# Side-chain chemistry on a tetratricopeptide repeat surface

How can a binder cover greasy side chains that lie among charged ones? Burying nonpolar surface is favorable, but stripping water from a charge is costly unless a partner compensates. A mostly helical site on a tetratricopeptide repeat protein from Pseudomonadota poses this problem for a three-helix, 66-residue minibinder. All structures and binding effects here come from computation rather than experiment.

Target sequence: MRFAFIFLALTSFQSFSQDFESTESDILFLKIQELEQEIAELRNELETQAYLLEKLLNELESIGEESEAELTEEIVDEDIFRFEGINDSQSIDEVYDSAINALENDDLENAKRLLDFFLINFPDAERIPLVLFWLGEISFINGDIDDSFIYFLELVSNHEDHWRAPQSHKRLGDIYLSKDDLDNAKAKYNFVLKNYPNNSVSSIVLQILENME

Starting binder: MTERQVDQVRILASLLEERVGDDDDPGLRRFVFRVEDFLDQGDFGDDDADILERIYRILRAALRAR

Modelled complex:
């Protein structure tokens, strides 16, 4: 059992008495308590939705169990070799779906290989913005920050109206922030607020800007 | 270990966002937003592993339903 519940009660009263000596530490503990309260609220909403989703999953699983098992088994064995010789429209969707399945299974290495293959072999496909988005995300997770920057920049430069563009602009800001380039990070975050004021990413970006010095 | 859990949850949340699409389910889109907001604001330690695992399982179940 975690002590977050006890800390929430204690930090409410004791943070005022400790402001002079450990304000930064007290502020951090209070922030953690607020996040855990937000998780508790999310947990309540999720319990209702999880109940409904489990009912739906059980119904769908009984219908599709046989085909899912066969599909995942076959794809894992031969994905790369099979696609290298294919150049029709059916193989475009199969490559992308295989990459998404790899992402679902936390197989970033194979996901990246399939998405790189997609980008090289189907550069005019409609899904290219999604491919760029995922290559940017995988590169960011792997710490390949320069590659991540290139993928997100290509998305926002060549596909500026795509629904992933706001999140990709935010990621460019995140990349500048990871390099301690605060001026360019703030410029990107302000670009998001100005150009996508109704997108949920702007709520996140506003919070990031308020926490920056 | 906990950074790995955060990355896994972020990937599944982004995958669910792609799969939900436009007009499909505002509740799931709000859930995805709250998960992403939580991940961006948190500094996660080992005592967060159970919460991250629960979120991961909910996201995975939702992805299989879609």
């Amino acid at each position: 059992m975690r002590f977050a519940f006890i800390f929430l009660a204690l930090t409410s009263f004791q943070s005022f008495s400790q402001d002079f000596e450990s304000t930064e530490s007290d502020i951090l503990f209070l922030k953690i308590q607020e996040l855990e309260q937000e998780i508790a609220e999310l947990r309540n909403e999720l319990e209702t939705q999880a109940y409904l989703l489990e009912k739906l999953l059980n119904e769908l699983e009984s219908i599709g169990e046989e085909s899912e098992a066969e599909l995942t088994e076959e794809i894992v064995d031969e994905d790369i070799f099979r696609f290298e010789g294919i150049n029709d429209s059916q193989s475009i969707d199969e490559v992308y779906d295989s990459a998404i399945n790899a992402l679902e299974n936390d197989d970033l290495e194979n996901a990246k290989r399939l998405l790189d293959f997609f980008l090289i072999n189907f550069p005019d496909a409609e899904r290219i913005p999604l491919v760029l988005f995922w290559l940017g995300e995988i590169s960011f997770i792997n710490g390949d920050i320069d590659d991540s920057f290139i993928y997100f920049l290509e998305l926002v430069s060549n596909h500026e109206d795509h629904w992933r563009a706001p999140q990709s602009h935010k990621r460019l800001g995140d990349i500048y922030l990871s390099k301690d380039d605060l001026d360019n990070a703030k410029a990107k975050y302000n670009f998001v607020l100005k150009n996508y004021p109704n997108n949920s990413v702007s709520s996140i970006v506003l919070q990031i800007l308020e926490n920056m010095e | 270990m906990t950074e790995r859990q955060v990355d896994q949850v972020r990937i599944l949340a982004s995958l669910l966002e792609e799969r939900v699409g436009d007009d499909d389910d505002p509740g799931l889109r709000r859930f995805v937003f709250r998960v992403e907001d939580f991940l961006d604001q948190g500094d996660f330690g080992d005592d967060d592993a159970d919460i991250l695992e629960r979120i991961y399982r909910i996201l995975r179940a939702a992805l299989r339903a879609r």

Each variant is compared with the parent sequence, the best design so far. Substitutions are always in the binder, and target residues are labelled as such.

## 1. E17D, F33Q, A65Q

E17 pairs with target R164 and touches target W163. F33 rests on target S200, S203 and I204, while A65 grazes target L57. The variant scores far below the parent, with no reliable pose. Lost aromatic packing may contribute, but the three effects cannot be separated.

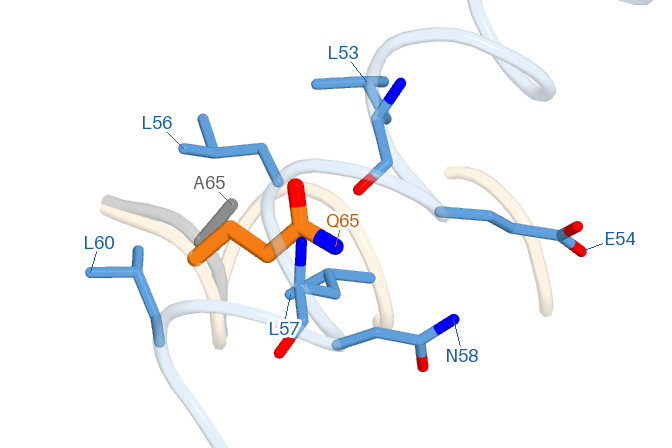
A65Q laid onto the earlier pose near target L53 and L57, with the old side chain gray, the new one orange and target residues blue. Each close-up shows one of several predicted models, with close polar atoms joined by dashes; some don't hold up in repeat predictions, and the text doesn't count them.

## 2. E18I, R34M, D40N, R64S

E18 hydrogen-bonds to target Y96 and W134, while R34, D40 and R64 form salt bridges with target E45, K170 and E68, respectively. Predicted binding is far worse, and the binder's placement is uncertain. Removing four charges together plausibly sacrifices too many polar partnerships.

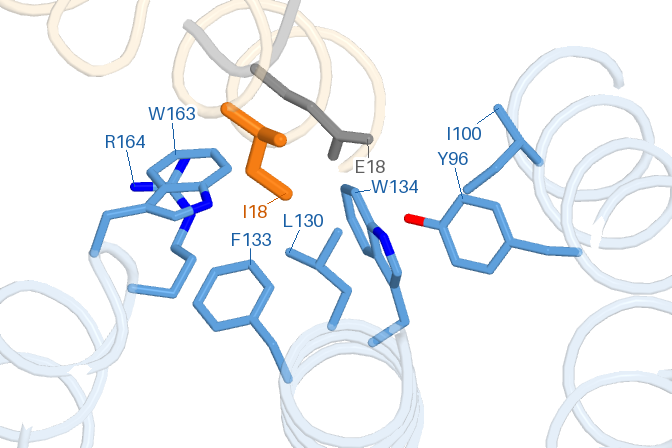
E18I near target Y96, L130, W134 and W163.

## 3. R34K, D47E, R60F

R34 pairs with target E45, D47 has no steady partner, and R60 hydrogen-bonds to target N105 and the target E104 backbone. This variant falls far below the parent and yields no trustworthy pose. Phenylalanine cannot donate those bonds, though its share of the loss is unknown.

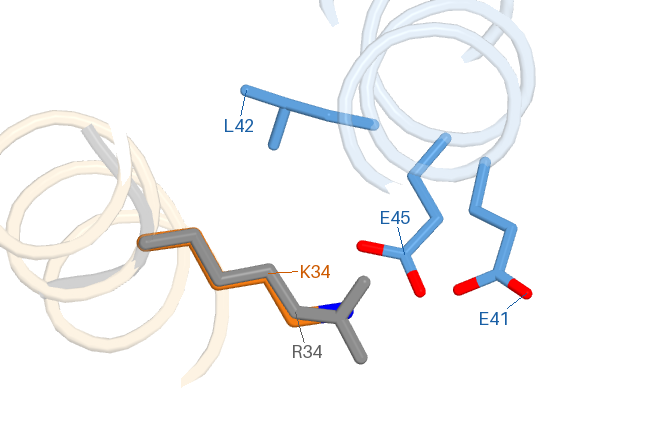
R34K laid onto the earlier pose near target L42 and E45.

## 4. R10D, L15Y, R34D, E36D

R10 lies near the like-charged target R171, and L15 nestles among target I100, L103, E104 and W134. R34 pairs with target E45, and E36 brushes target Q167. The variant is predicted to bind far worse, with no dependable placement. Tyrosine may crowd the leucine's niche, or D34 may repel its former partner.

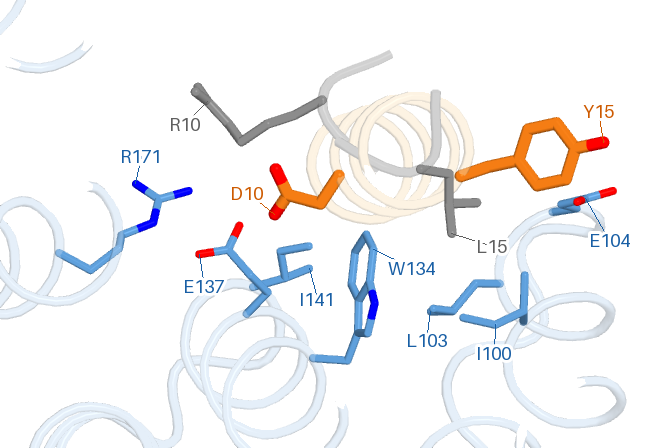
L15Y and R10D laid onto the earlier pose near target I100, W134 and R171.

## 5. E17K

E17 lies against target W163 and forms a salt bridge with target R164. This single charge reversal scores far below the parent. No convincing pose emerges, probably because an attraction to the arginine becomes a repulsion.

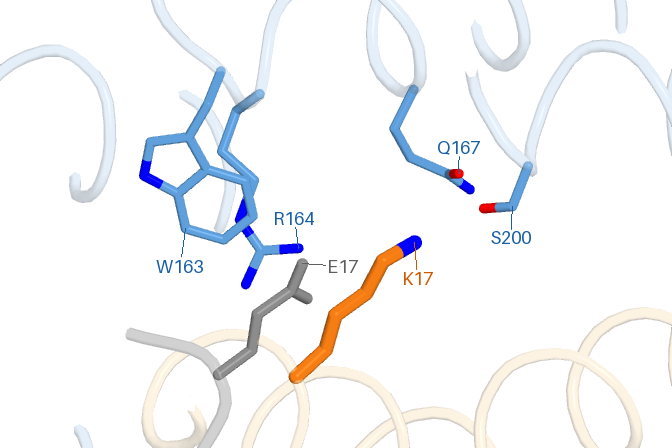
E17K near target W163 and R164.

## 6. D7L, Q8Y, D48S

D7 touches target I141, Q8 hydrogen-bonds to target D106, and D48 makes no lasting contact. Predicted binding is far worse, and the pose is unresolved. Larger, greasier side chains may suit this partly polar edge poorly.

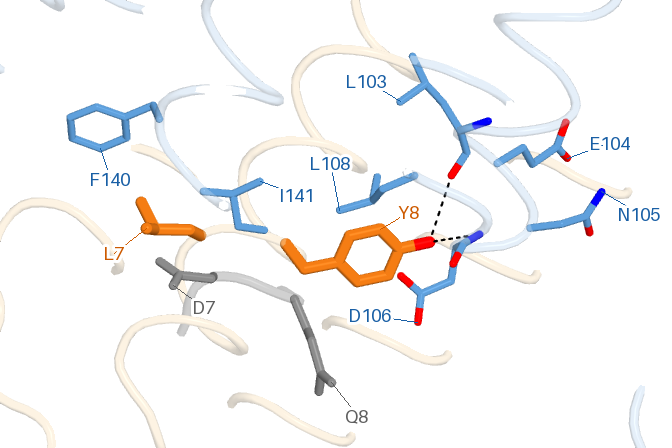
Q8Y and D7L near target D106 and I141.

## 7. G21Y

G21, in helix 1, has no steady target contact. The variant scores far above the starting design and becomes the parent sequence. Y21 packs against target W163, probably burying aromatic surface that glycine cannot cover. Replacing flexible glycine may also steady the helix.

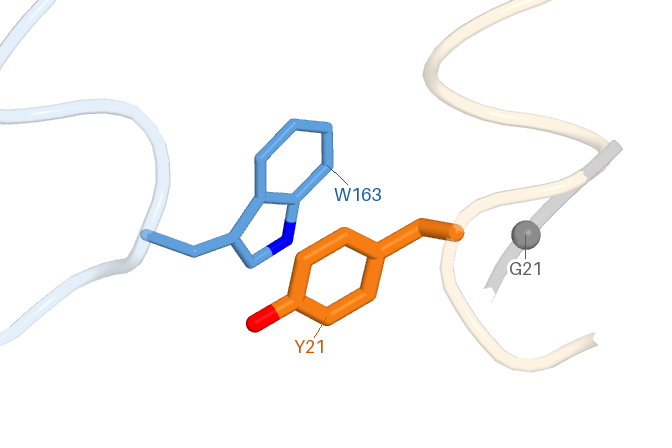
G21Y beside target W163.

## 8. L15I, E36F, Q41V

L15 sits among target I100, L103, E104 and W134. E36 now grazes target I204, and Q41 hydrogen-bonds to target Q207. Binding is predicted to improve, so all three substitutions carry forward.

I15 keeps the same neighbors, and F36 still only grazes target I204. V41 packs against target Q207, which now hydrogen-bonds to binder D37, and binder L12 gains contact with target E104. Better overall fit may be responsible, but no substitution can be credited alone.

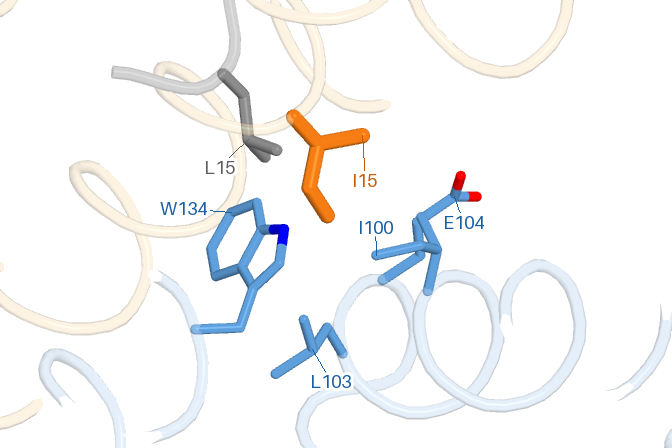
L15I among target I100, L103, E104 and W134.

## 9. L12S, S14W, E17Y, I58E

L12 touches target E104, S14 rests on target W134, E17 pairs with target R164, and I58 brushes target L53. The result is far below the parent.

In a shifted pose, W14 spreads onto target F133 and Q167, and E58 pairs with target R43. However, S12 loses its contact and Y17 cannot form a salt bridge. Binder E18 picks up target R164, but the gains apparently fail to offset the disruption.

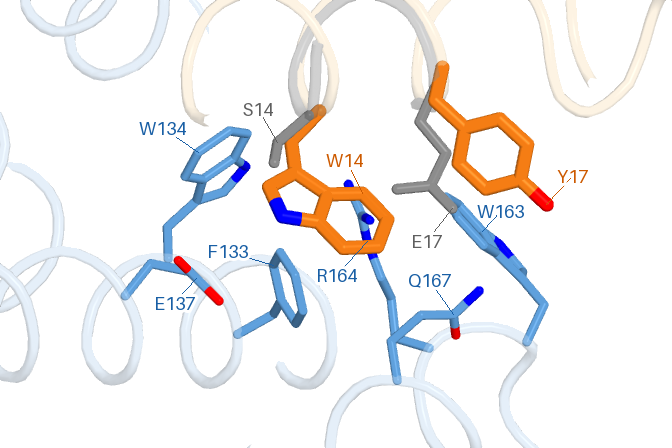
S14W and E17Y near target F133, W134, W163 and R164, with the old binder laid onto the new pose.

## 10. Q8R

Q8 packs against target D106 and hydrogen-bonds to it. The variant scores about level with the parent, which is retained. The pose shifts and R8 only skims that aspartate, so nearby opposite charges do not guarantee a salt bridge.

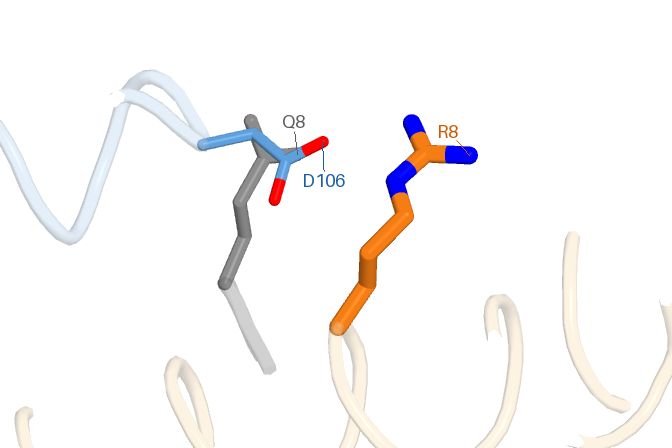
Q8R beside target D106.

## 11. I15L, E18K, R34Q, L63Q

I15 occupies the niche by target I100, and E18 hydrogen-bonds to target Y96 and W134. R34 now lacks a steady partner, while L63 touches target E104. The variant is predicted to bind far worse and has no reliable pose. Since earlier parents accommodate L15, a likelier culprit is K18, which cannot accept hydrogen bonds.

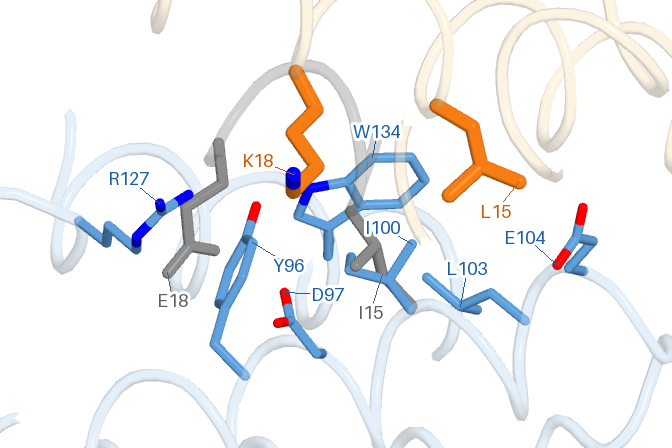
E18K and I15L near target Y96, I100 and W134.

## 12. S14D, F31M, I58L, A65L

S14 rests on target W134, and its backbone hydrogen-bonds to target R164. I58 grazes target L53, while F31 and A65 have no steady contacts. This combination scores below the parent. The pose shifts, and D14 keeps the backbone bond but sits near target E137, suggesting repulsion. The other three make no steady target contact.

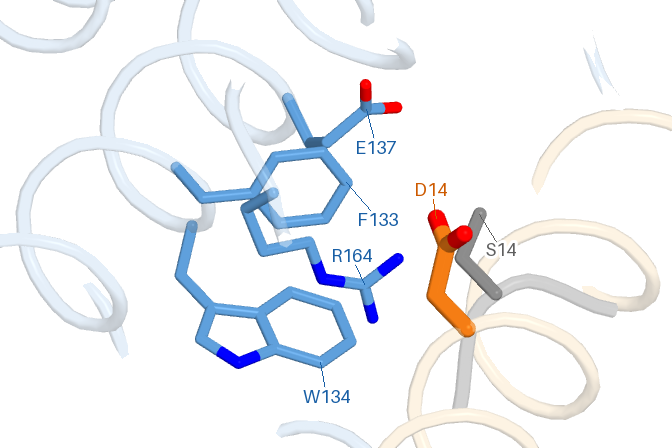
S14D near target F133, W134, E137 and R164.

## 13. L28S, F33I, F36I

L28 has no steady partner, F33 covers target S200, S203 and I204, and F36 brushes target I204. Predicted binding worsens. In the shifted pose, S28 grazes target L42, I33 barely reaches target S200, and I36 loses contact. Binder D37 also loses its bond to target Q207. The smaller side chains probably support helix 2 less well.

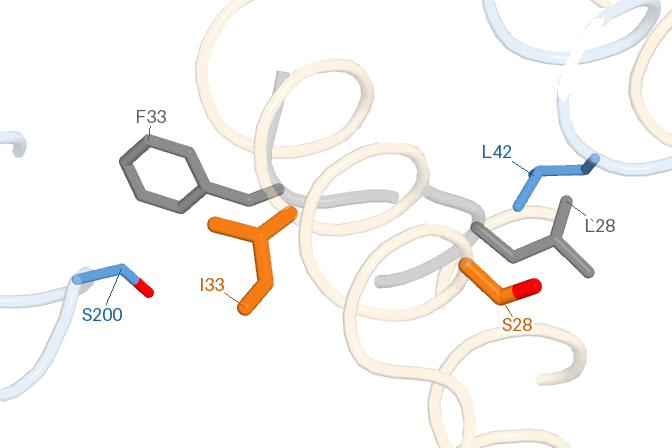
F33I and L28S near target S200 and L42, with the old binder laid onto the new pose.

## 14. L12M, F33L, R34Q

L12 touches target E104, F33 spans target S200, S203 and I204, and R34 has no lasting contact. The variant lands below the parent. M12 preserves its contact, but L33 reaches only target S200. The pose shifts, and binder R60 loses its bond to the target E104 backbone. Leucine may be an incomplete substitute for a broad ring.

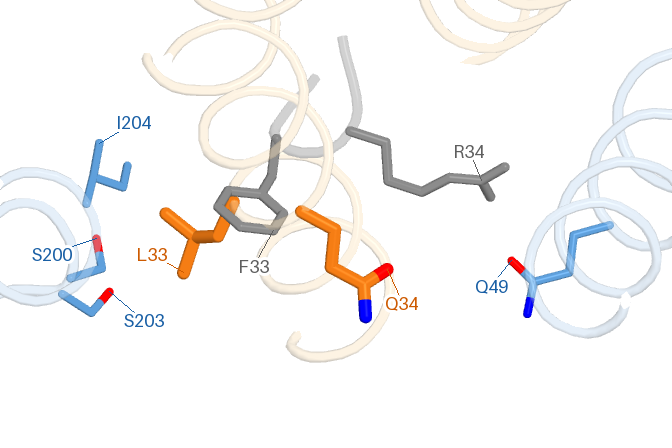
F33L and R34Q near target Q49, S200, S203 and I204.

## 15. L12V, E18Y, L28M, R64P

L12 contacts target E104 and E18 bonds to target Y96 and W134, while L28 and R64 lack steady partners. Predicted binding is far worse, with no credible placement. Tyrosine may not fit the glutamate's space, and proline could disturb the end of helix 3.

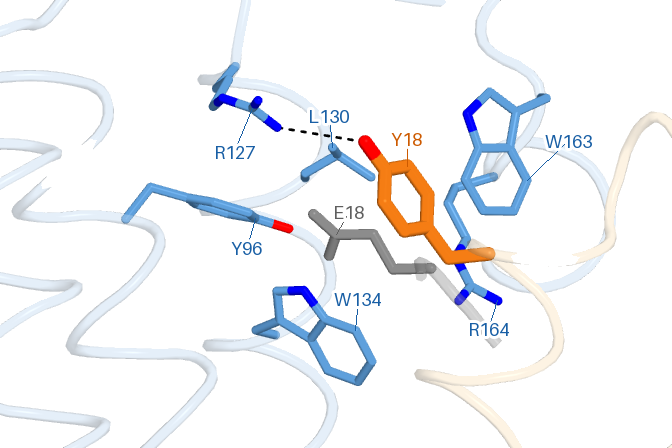
E18Y near target Y96, L130, W134 and W163.

## 16. Q8R, E17D, D37N, F44L

Q8 hydrogen-bonds to target D106, E17 pairs with target R164, and D37 hydrogen-bonds to target Q207. F44, in a loop, has no steady target contact. The variant scores above the parent and replaces it, carrying all four substitutions forward.

The pose shifts, and R8 now forms a salt bridge with target D106. D17 keeps its salt bridge but leaves target W163. N37 keeps its hydrogen bond and adds packing on target I204, while L44 stays clear. Q8R alone is neutral and E17D appears in low-scoring variant 1, so their value seems to depend on context.

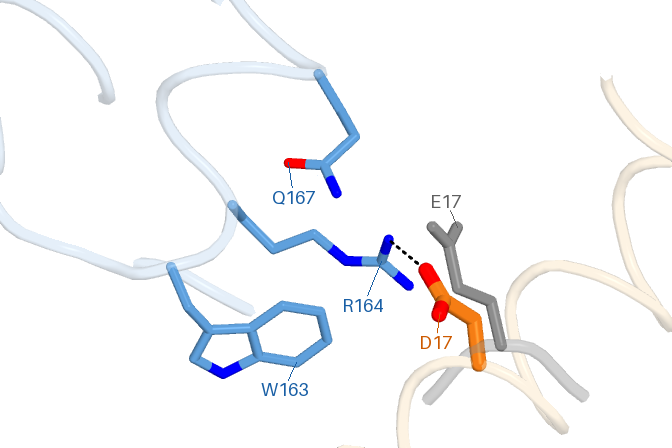
E17D near target W163, R164 and Q167.

## 17. D40I

D40 pairs with target K170, lies near target D174 and touches target I204. The variant is predicted to bind far worse. I40 still packs on target I204 in a shifted pose, but the salt bridge is gone. That loss apparently outweighs any relief from the neighboring negative charge.

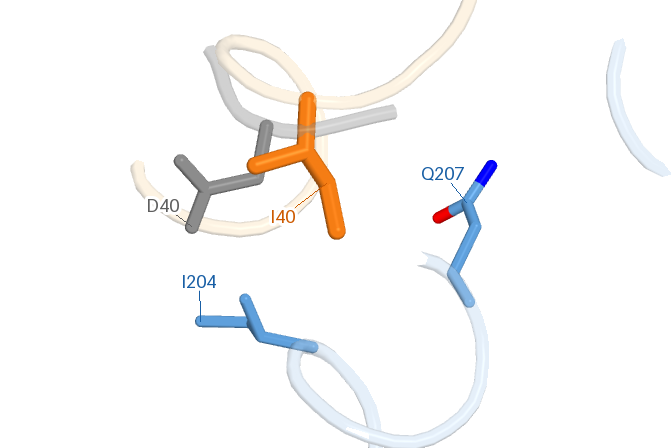
D40I near target I204 and Q207, with the old binder laid onto the new pose.

## 18. F33Y, R34A, R60Q

F33 covers target S200, S203 and I204, R34 has no steady partner, and R60 bonds to the target E104 backbone. The score is essentially unchanged, so the parent stays. The pose shifts, with Y33 on target S200 and V201, and neither A34 nor Q60 makes steady contact. Another ring seems acceptable at 33, and the R60 bond looks dispensable here.

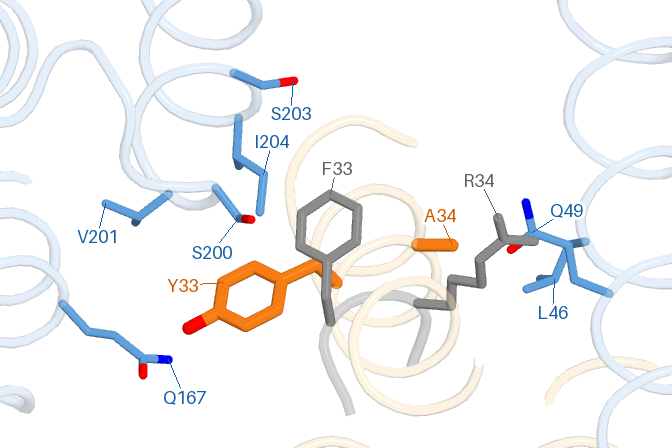
F33Y and R34A near target Q49, S200, V201 and I204.

## What this target wants

The best design is variant 16, which accumulates Q8R, L15I, E17D, G21Y, E36F, D37N, Q41V and F44L. It scores far above the start, with a confidently predicted interface.

Final binder: MTERQVDRVRILASILDERVYDDDDPGLRRFVFRVFNFLDVGDLGDDDADILERIYRILRAALRAR

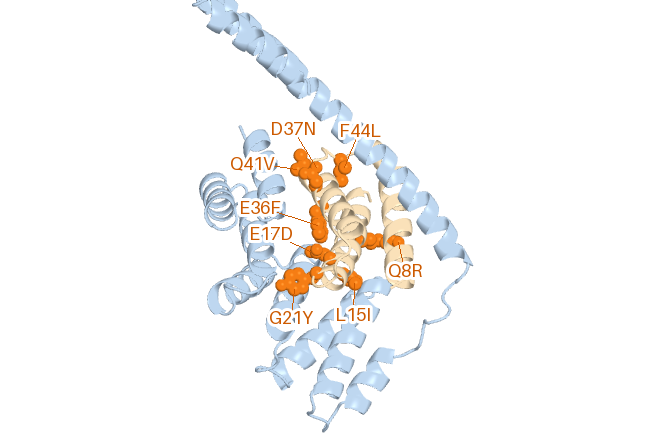
The final complex, with the target pale blue, the binder pale orange and side chains that differ from the start as orange spheres.

The predictions favor an aromatic residue at binder position 21 against target W163, and acids at 17 and 40 facing target R164 and K170. Single substitutions support these three preferences.

Combined substitutions give weaker evidence for the rest. On helix 1, the predictions favor isoleucine or leucine at 15 near target I100, serine at 14 against target W134, and glutamate at 18 bonding to target Y96 and W134. On helix 2, they favor an aromatic ring at 33 beside target S200 and a hydrogen-bonding side chain at 37 for target Q207. Arginine at 8 can pair with target D106, depending on its context.

Above all, avoid reversing the charge at 17 or trading the acid at 40 for a nonpolar group. Replacing E18, putting acid or bulk at 14, and removing the ring at 33 also accompany worse predicted binding.